# Shaping a nanobody against a DUF3168 domain-containing protein

The target is a DUF3168 domain-containing protein, and the sequence used here may represent a single domain of it. Its binding site combines a helical surface, where small and nonpolar side chains lie between charged ones, with a neighboring strand.

Target sequence: MKIGAAALQKALFEALKNDGELIETLGGERVYDHVPARTPFPYVTLGETMCRDWSTASEEGGEHFLNIQIWARESGRKRVLDIAAKIAMRLDEKPVEIEGHRLVNLMLTEVLARNTDGLGSYLGTMRYRAVTEPA

The binder is a nanobody (VHH) of 115 residues, with this starting sequence: QVQLQESGGGLVQAGGSLRLSCAASGSIAGVKMMTWYRQAPGKQREWVATMFSSGIILYASSVEGRFTLSRDNAKNTVYLQMNSLKPEDTAVYYCNLLRGGVHYWGQGTQVTVSS

The two are predicted to dock like this:
């Protein structure tokens, strides 16, 4: 039985890819599972998901730890922070609908921004903890 | 129903400090997001900082390192400590809380930074 990891990742991908404010900030629908070659900056990727059983005696559930990465150049720290805020606000403001599951909790637990080239290029990392139950 | 009242604005010299308060009429313990925005005359409203329910705080790059967002649950109040103020920080500052899918807004407090 799947704990909903694939369904959650699909739901997050759809929520972010279809968010108008995020699309405008990115300059297009630049949210990827698998990044195409020569993808222009900025863009967002959904990283690896670690999932484990979060069942109680009375309810089945899944606990998920997932990353969202933000890739930016040219004023990259500003762009990373702006994009991170829009992602975090979107995921908290509106429901994330998951096929076959109920999202019990989605919590932003960490945001890091790292200069990757010593110039203006930045990688932002947003870590989330999610809890799901079968619907 | 949550009502918000901002205070602590005023006139300050560049390089100075102010502490804004956003007092809520009810408990803020369950608030999902606590955000400050600002709006200068003739400009669009600008995001300043947000605290999420996890305690993570994000700042706009223009204020990072100078502004600090905090809260006091016992007083149902959100604070914005503003240090090293610049004339470009001049704006009306608005507090926003997200609770139960609803955004609650204060009326704003004026901050004016003279050179």

All structures and binding outcomes described here are computed predictions, untested by experiment.

In the starting model, the binder's CDR2 region covers the middle of the site. Its Phe52 and Leu58 bridge helix and strand, while Ser54 and Ile56 follow the strand. The binder's Lys32 and Met33 in CDR1, together with His103 in CDR3, gather around target Met89, Asp92 and Glu93. From the framework, Trp47 rests on target Ala85 and Met89, Ser61 meets target Lys78, and Glu64 forms a salt bridge with target Arg77.

Each step makes one or two replacements in the reference, meaning the best design so far. Replacements always refer to binder positions.

## CDR2 and the CDR3 edge

Step 1 is S54A, which likely loses heavily on binding against the reference. Binder Ser54 lies against target Met107 and hydrogen-bonds to the backbone of target Leu108. Alanine lacks the hydroxyl needed for that bond, and the variant cannot be placed reliably on the target. Since so little else changes, the hydroxyl appears to be an important anchor to the strand.

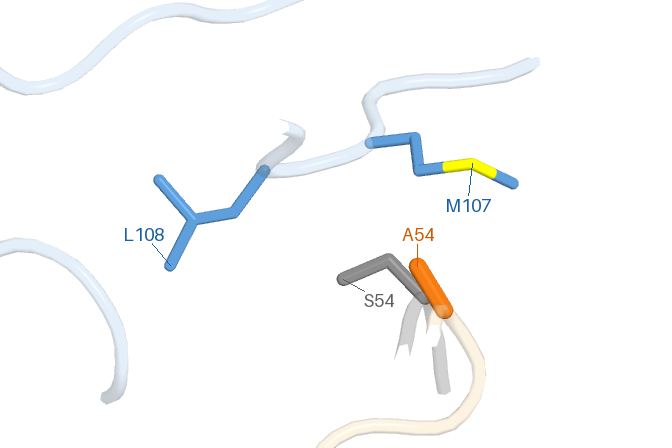
S54A overlaid on the earlier pose, with the old side chain in gray, the new one in orange, and target Met107 and Leu108 in blue. These views use one predicted model apiece and draw its polar contacts as dashes; a bond that most other predictions lack is treated as absent in the text.

In step 2, the L98Y variant is predicted to perform on par with the reference. Leu98 in CDR3 only grazes target Asp92 and Glu93, whereas tyrosine lies against Glu93 and hydrogen-bonds to its backbone. Binder Met33 also gains contact with that glutamate, but binder Phe52 loses contact with target Leu108. The gains and the loss may cancel, and the replacement is not kept.

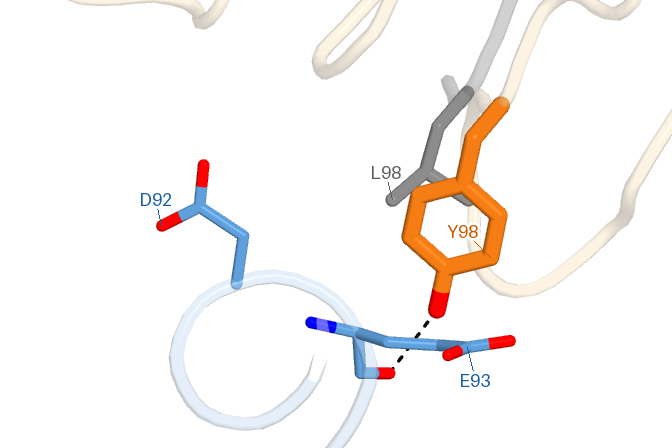
L98Y beside target Asp92 and Glu93.

Step 3, F52Y, seems to strongly disfavor complex formation relative to the reference in the model. Binder Phe52 sits on target Ala88 and Leu108, both nonpolar. With tyrosine, no dependable bound arrangement emerges. A plausible reason is that the added hydroxyl finds neither room nor a hydrogen-bond partner to repay the loss of its surrounding water.

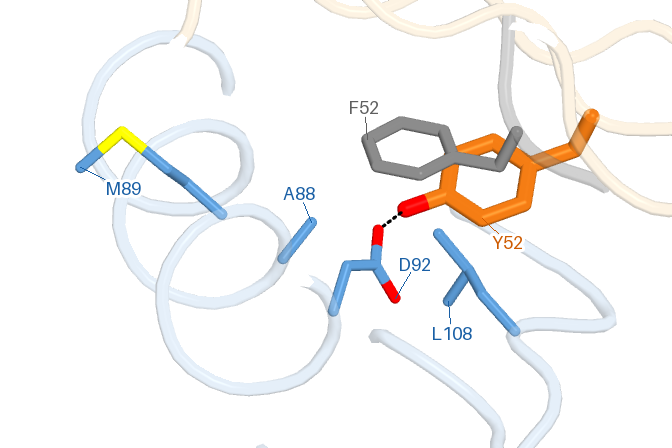
F52Y with target Ala88, Met89, Asp92 and Leu108.

Step 4 combines T35V and S54R, and predicted binding is sharply down. Thr35 in CDR1 only brushes target Met89, while binder Ser54 supplies the hydrogen bond to the target strand. The variant has no well-defined position on the target. Arginine, like alanine, probably cannot reproduce the short serine bond, although the paired replacements cannot be judged separately.

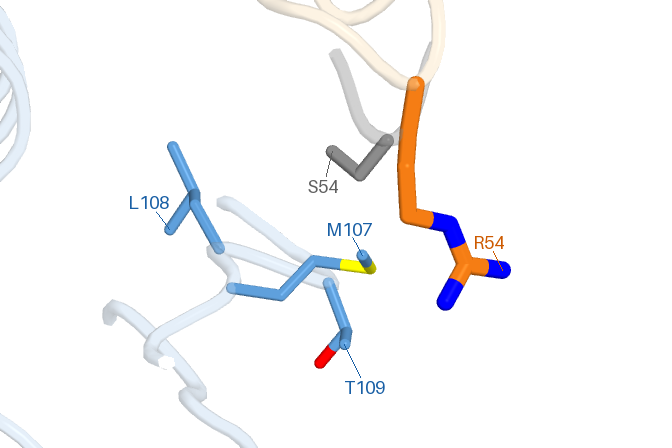
S54R beside target Met107, Leu108 and Thr109.

Step 5 compares I56P with the reference, and its computed binding is judged far worse. Binder Ile56 lies along target Leu108, Thr109 and Glu110, and the proline variant yields no trustworthy complex. Proline restricts the backbone and lacks an amide hydrogen, so it may distort CDR2 as well as remove the branched side chain that covers the strand.

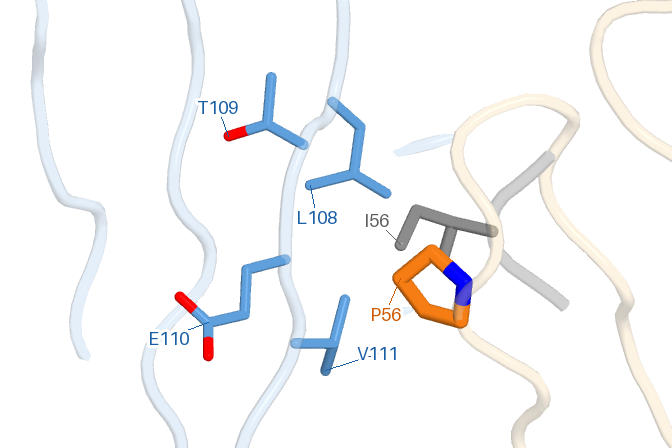
I56P along target Leu108, Thr109, Glu110 and Val111.

Step 6 makes F52W, which is expected to lose to the reference by a wide margin. Tryptophan keeps the aromatic character of the ring that meets target Ala88 and Leu108, yet the binder's placement becomes uncertain. Taken with the tyrosine result, this suggests a space too closely fitted for a larger ring.

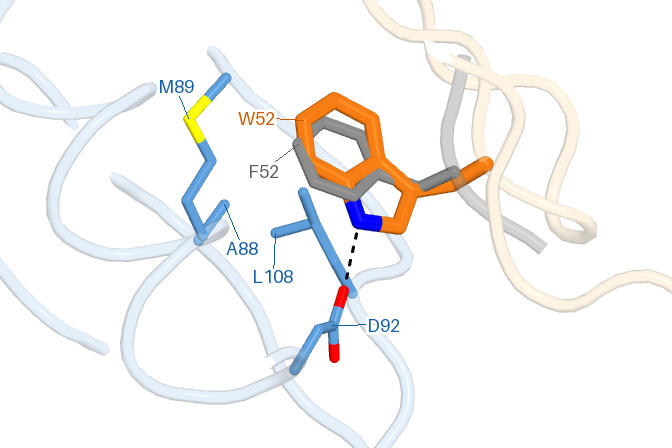
F52W with target Ala88, Met89, Asp92 and Leu108.

In step 7, the L58Y variant performs far worse than the reference in the prediction. Binder Leu58 fits against target Ala84, Ala85 and Val111, and no convincing complex is found with tyrosine there. Small nonpolar side chains let a partner approach closely, which probably leaves little room for a long, rigid ring with a polar tip.

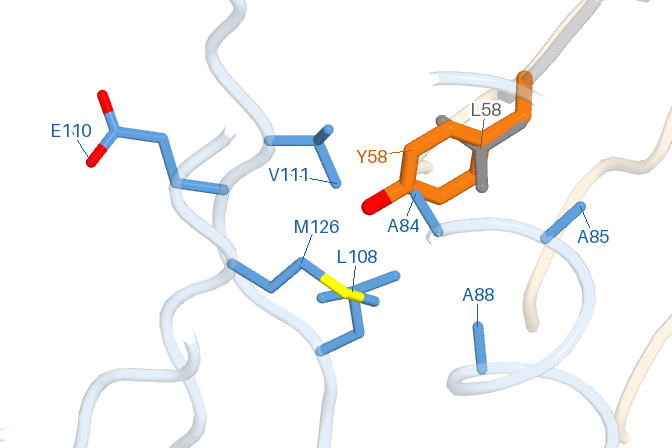
L58Y overlaid on the earlier pose, among target residues including Ala84, Ala85 and Val111.

Step 8 pairs F52I with H103Y, and together they are predicted to weigh heavily against complex formation. In the reference, binder Phe52 covers target Ala88 and Leu108, and binder His103 touches and hydrogen-bonds to target Glu93. The variant has no reliable docking position. Isoleucine may be a poor substitute for a flat ring, and tyrosine may upset the hydrogen bond, but either could account for the loss.

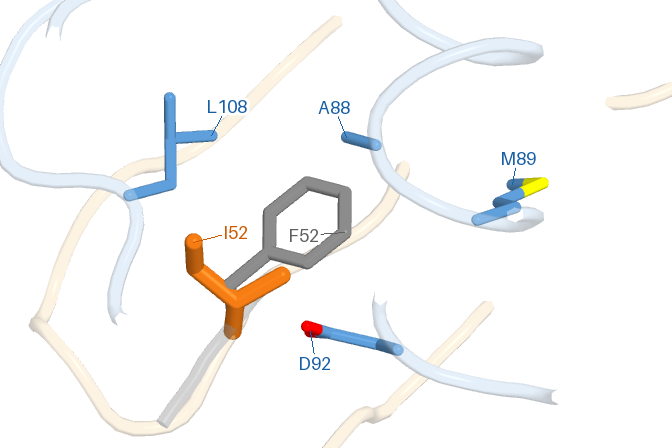
F52I overlaid on the earlier pose, with target Ala88, Met89, Asp92 and Leu108.

## CDR3 and CDR1 near target Asp92 and Glu93

For step 9, L98Y with R99L, predicted binding is up. Binder Tyr98 again turns a glancing contact into packing and a backbone hydrogen bond with target Glu93. Binder Met33 gains contact with that glutamate, while binder Lys32 loosens from target Asp92 and binder Phe52 from target Leu108.

Because L98Y alone ties, the difference points to R99L, at least when Tyr98 is present. Neither arginine nor leucine at position 99 holds a steady contact with the target, so the contacts do not explain the gain. Both replacements enter the reference.

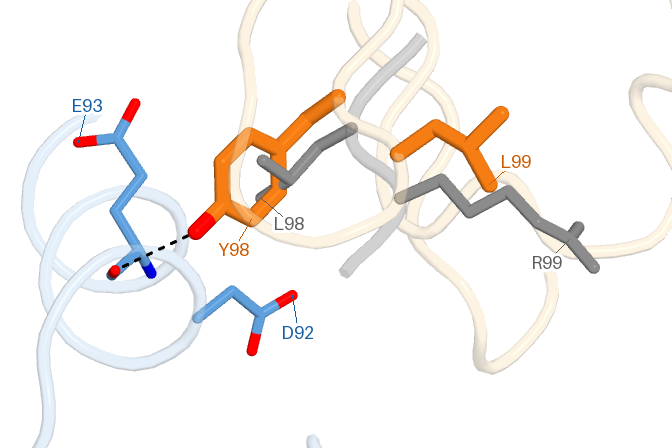
L98Y and R99L with target Asp92 and Glu93.

Step 10 sets M33Y against this new reference, and its modelled binding is judged better. Methionine at binder position 33 touches target Met89, Asp92 and Glu93. Tyrosine keeps those neighbors and adds a hydrogen bond to Glu93. Its ring and hydroxyl seem well matched to a place where nonpolar surface gives way to acidic side chains.

Elsewhere, binder Trp47 trades target Met89 for Leu81 and Asp82, and binder His103 loses its packing against target Glu93. M33Y is carried forward.

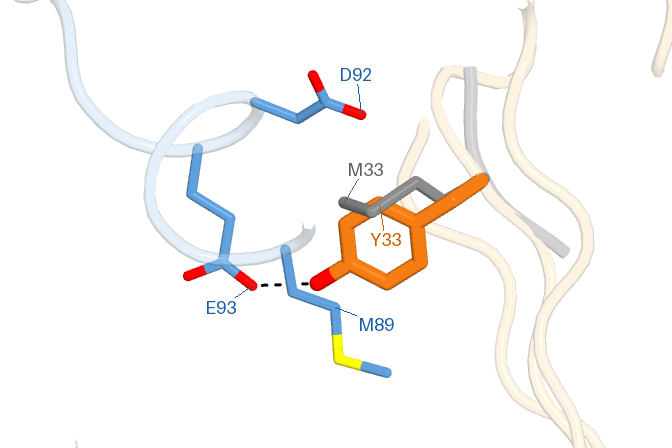
M33Y beside target Met89, Asp92 and Glu93.

## CDR1 and CDR2 on the helical surface

Step 11 is F52K, which likely loses badly on binding against the reference. Binder Phe52 now rests on target Ala88 and Met89, and with lysine the model settles on no clear complex. Losing the ring and bringing a charge onto this nonpolar patch are both probably costly.

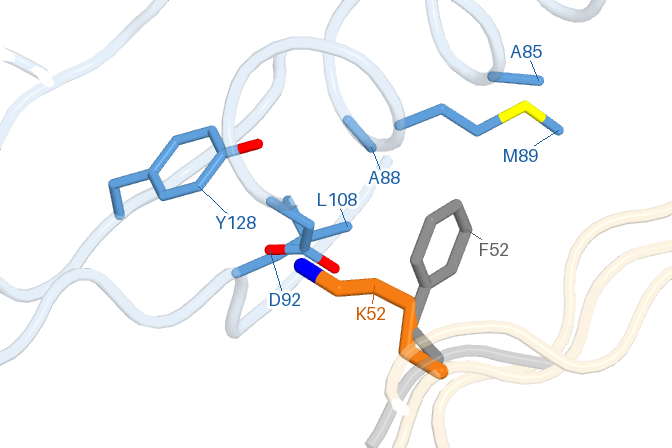
F52K overlaid on the earlier pose, among target residues including Ala88, Met89 and Asp92.

In step 12, the Y33I variant is computed to perform far worse than the reference. Binder Tyr33 spans target Met89, Asp92 and Glu93, but with isoleucine the binder shifts, leaving position 33 only skimming target Met107, Leu108 and Thr109. Binder Phe52 gains target Val111, while both it and binder Thr50 lose target Met89, and binder Trp47 loses target Asp82. A short, branched side chain seems to lack the reach with which methionine or tyrosine holds this part of the helix.

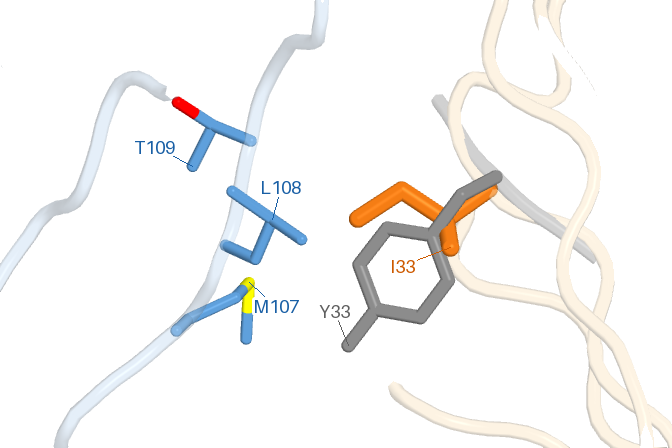
Y33I with the old binder overlaid on the new pose, beside target Met107, Leu108 and Thr109.

Step 13, L58D, is predicted to strongly disfavor complex formation relative to the reference. Target Ala84, Ala85 and Val111 suit leucine, but their side chains offer nothing to stabilize a carboxylate, and the variant's placement is unresolved. With step 7, this suggests that binder position 58 needs both moderate size and nonpolar character.

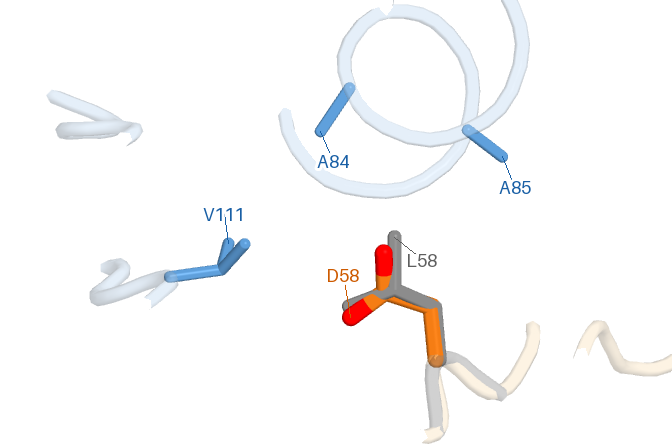
L58D overlaid on the earlier pose, with target Ala84, Ala85 and Val111.

Step 14 combines K32D and Y33L, and expected binding is steeply down. Binder Lys32 is only in light contact with target Asp92, while binder Tyr33 provides packing and a hydrogen bond to target Glu93. No credible bound structure results. The new aspartate may repel target Asp92, and leucine cannot make the tyrosine's hydrogen bond, but their shares in the loss are unknown.

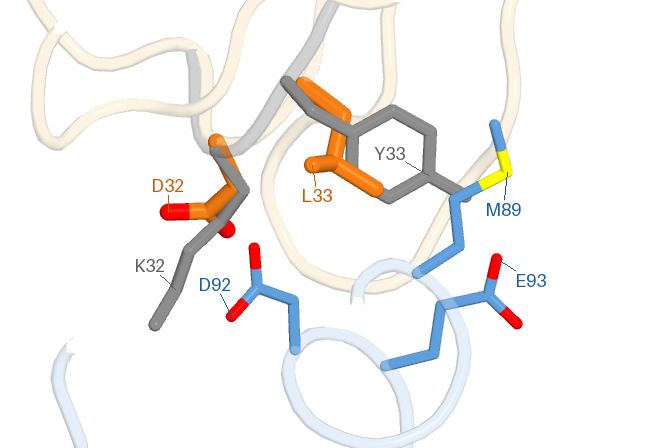
Y33L and K32D overlaid on the earlier pose, with target Met89, Asp92 and Glu93.

## Across the helix and strand

Step 15 compares Y33L plus I56T with the reference, and predicted binding is judged far worse. The pair removes the binder's hydrogen bond from position 33 to target Glu93 and puts a polar group where binder Ile56 meets target Leu108 and Thr109. The variant cannot be docked with confidence. Both variants carrying Y33L fare poorly, which casts suspicion on leucine, but neither isolates it.

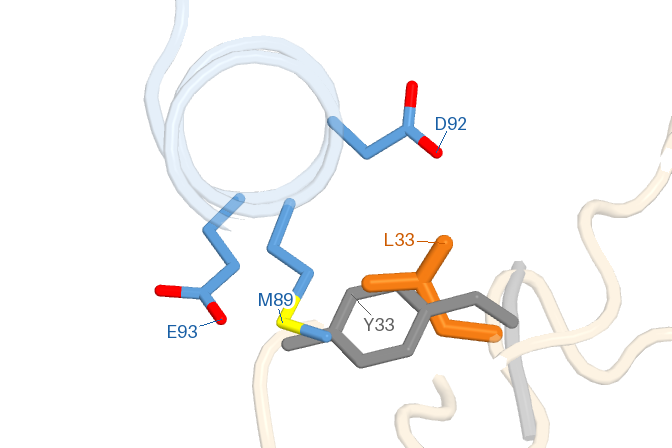
Y33L overlaid on the earlier pose, with target Met89, Asp92 and Glu93.

Step 16 makes I56H, which is expected to lose decisively to the reference. Binder Ile56 presents a compact aliphatic surface to target Leu108 and Thr109, and histidine leaves the binding mode undetermined. Its flat, polar ring probably fits this stretch of strand poorly.

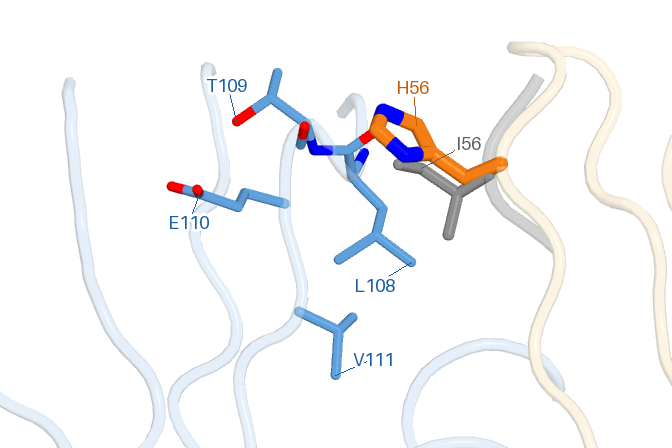
I56H overlaid on the earlier pose, along target Leu108, Thr109, Glu110 and Val111.

Step 17 makes F52Y in the current reference, and the variant is predicted to perform far worse. The binder's phenylalanine contacts target Ala88 and Met89 here, and tyrosine once more gives no reliable complex. The changes in CDR1 and CDR3 apparently do nothing to accommodate the extra hydroxyl.

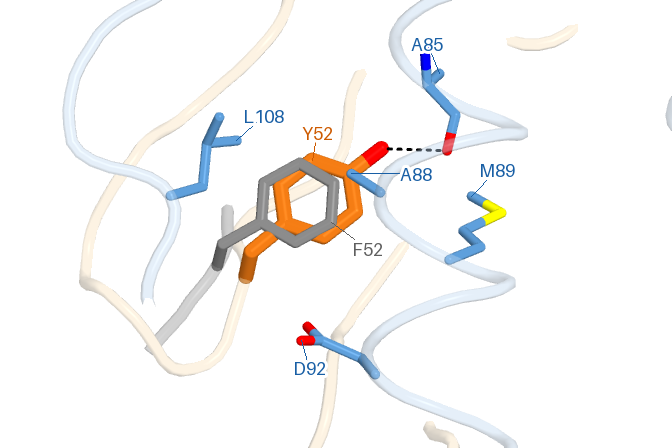
F52Y with target Ala85, Ala88, Met89, Asp92 and Leu108.

Step 18, I56V, seems in the model to favor complex formation relative to the reference. Valine touches target Leu108 and Thr109 just as isoleucine does, so the contacts leave the gain unexplained. It remains nonpolar and beta-branched while being one carbon smaller, which may allow an easier fit against the strand. The replacement is kept.

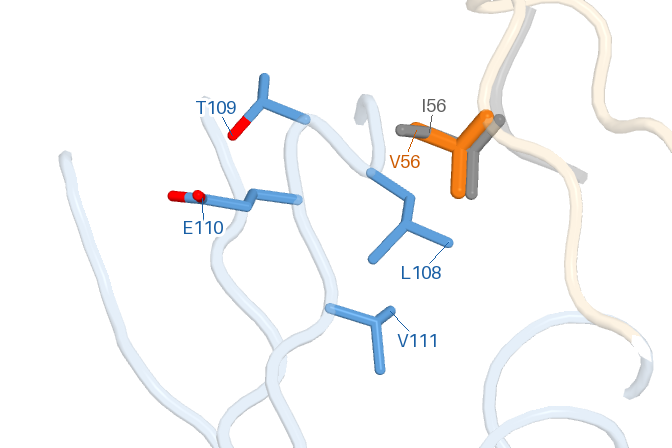
I56V along target Leu108, Thr109, Glu110 and Val111.

## The whole interface

The best design carries M33Y, I56V, L98Y and R99L. Its predicted binding is far better than that of the starting nanobody, and its interface is modelled with confidence.

Final sequence: QVQLQESGGGLVQAGGSLRLSCAASGSIAGVKYMTWYRQAPGKQREWVATMFSSGVILYASSVEGRFTLSRDNAKNTVYLQMNSLKPEDTAVYYCNLYLGGVHYWGQGTQVTVSS

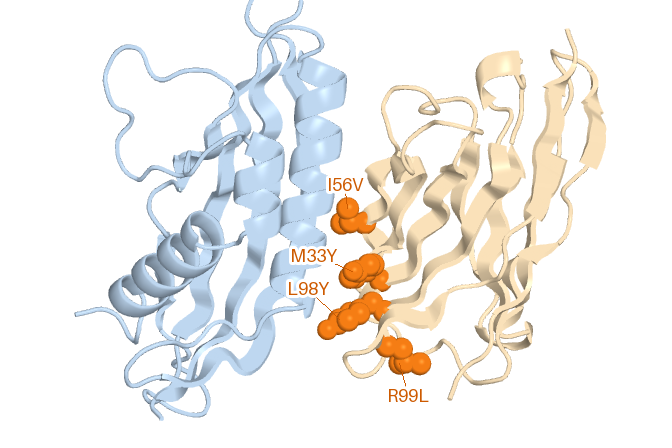
The final complex, with the target in pale blue, the binder in pale orange, and side chains that differ from the start as orange spheres.

The predictions favor a closely fitted, largely nonpolar CDR2. Binder Phe52 covers target Ala88, Met89 and Leu108, and binder Leu58 meets target Ala84, Ala85 and Val111. Along the strand, they favor serine at position 54 to bond with the backbone of target Leu108, and a small branched aliphatic residue at position 56, with valine ahead of isoleucine.

Around target Glu93, they favor tyrosine at binder position 33, which hydrogen-bonds to it alongside binder His103. Binder Tyr98 also lies against this glutamate, though a gain appears only in combination with Leu99. The framework contacts from Trp47, Ser61 and Glu64 complete the interface, but no replacement tests them.

The predictions argue against larger rings or lysine at binder position 52, loss of the hydroxyl at 54, proline or histidine at 56, tyrosine or aspartate at 58, and isoleucine at 33. Overall, they favor preserving the snug nonpolar center while reaching the acidic edge with side chains that can both pack and donate a hydrogen bond.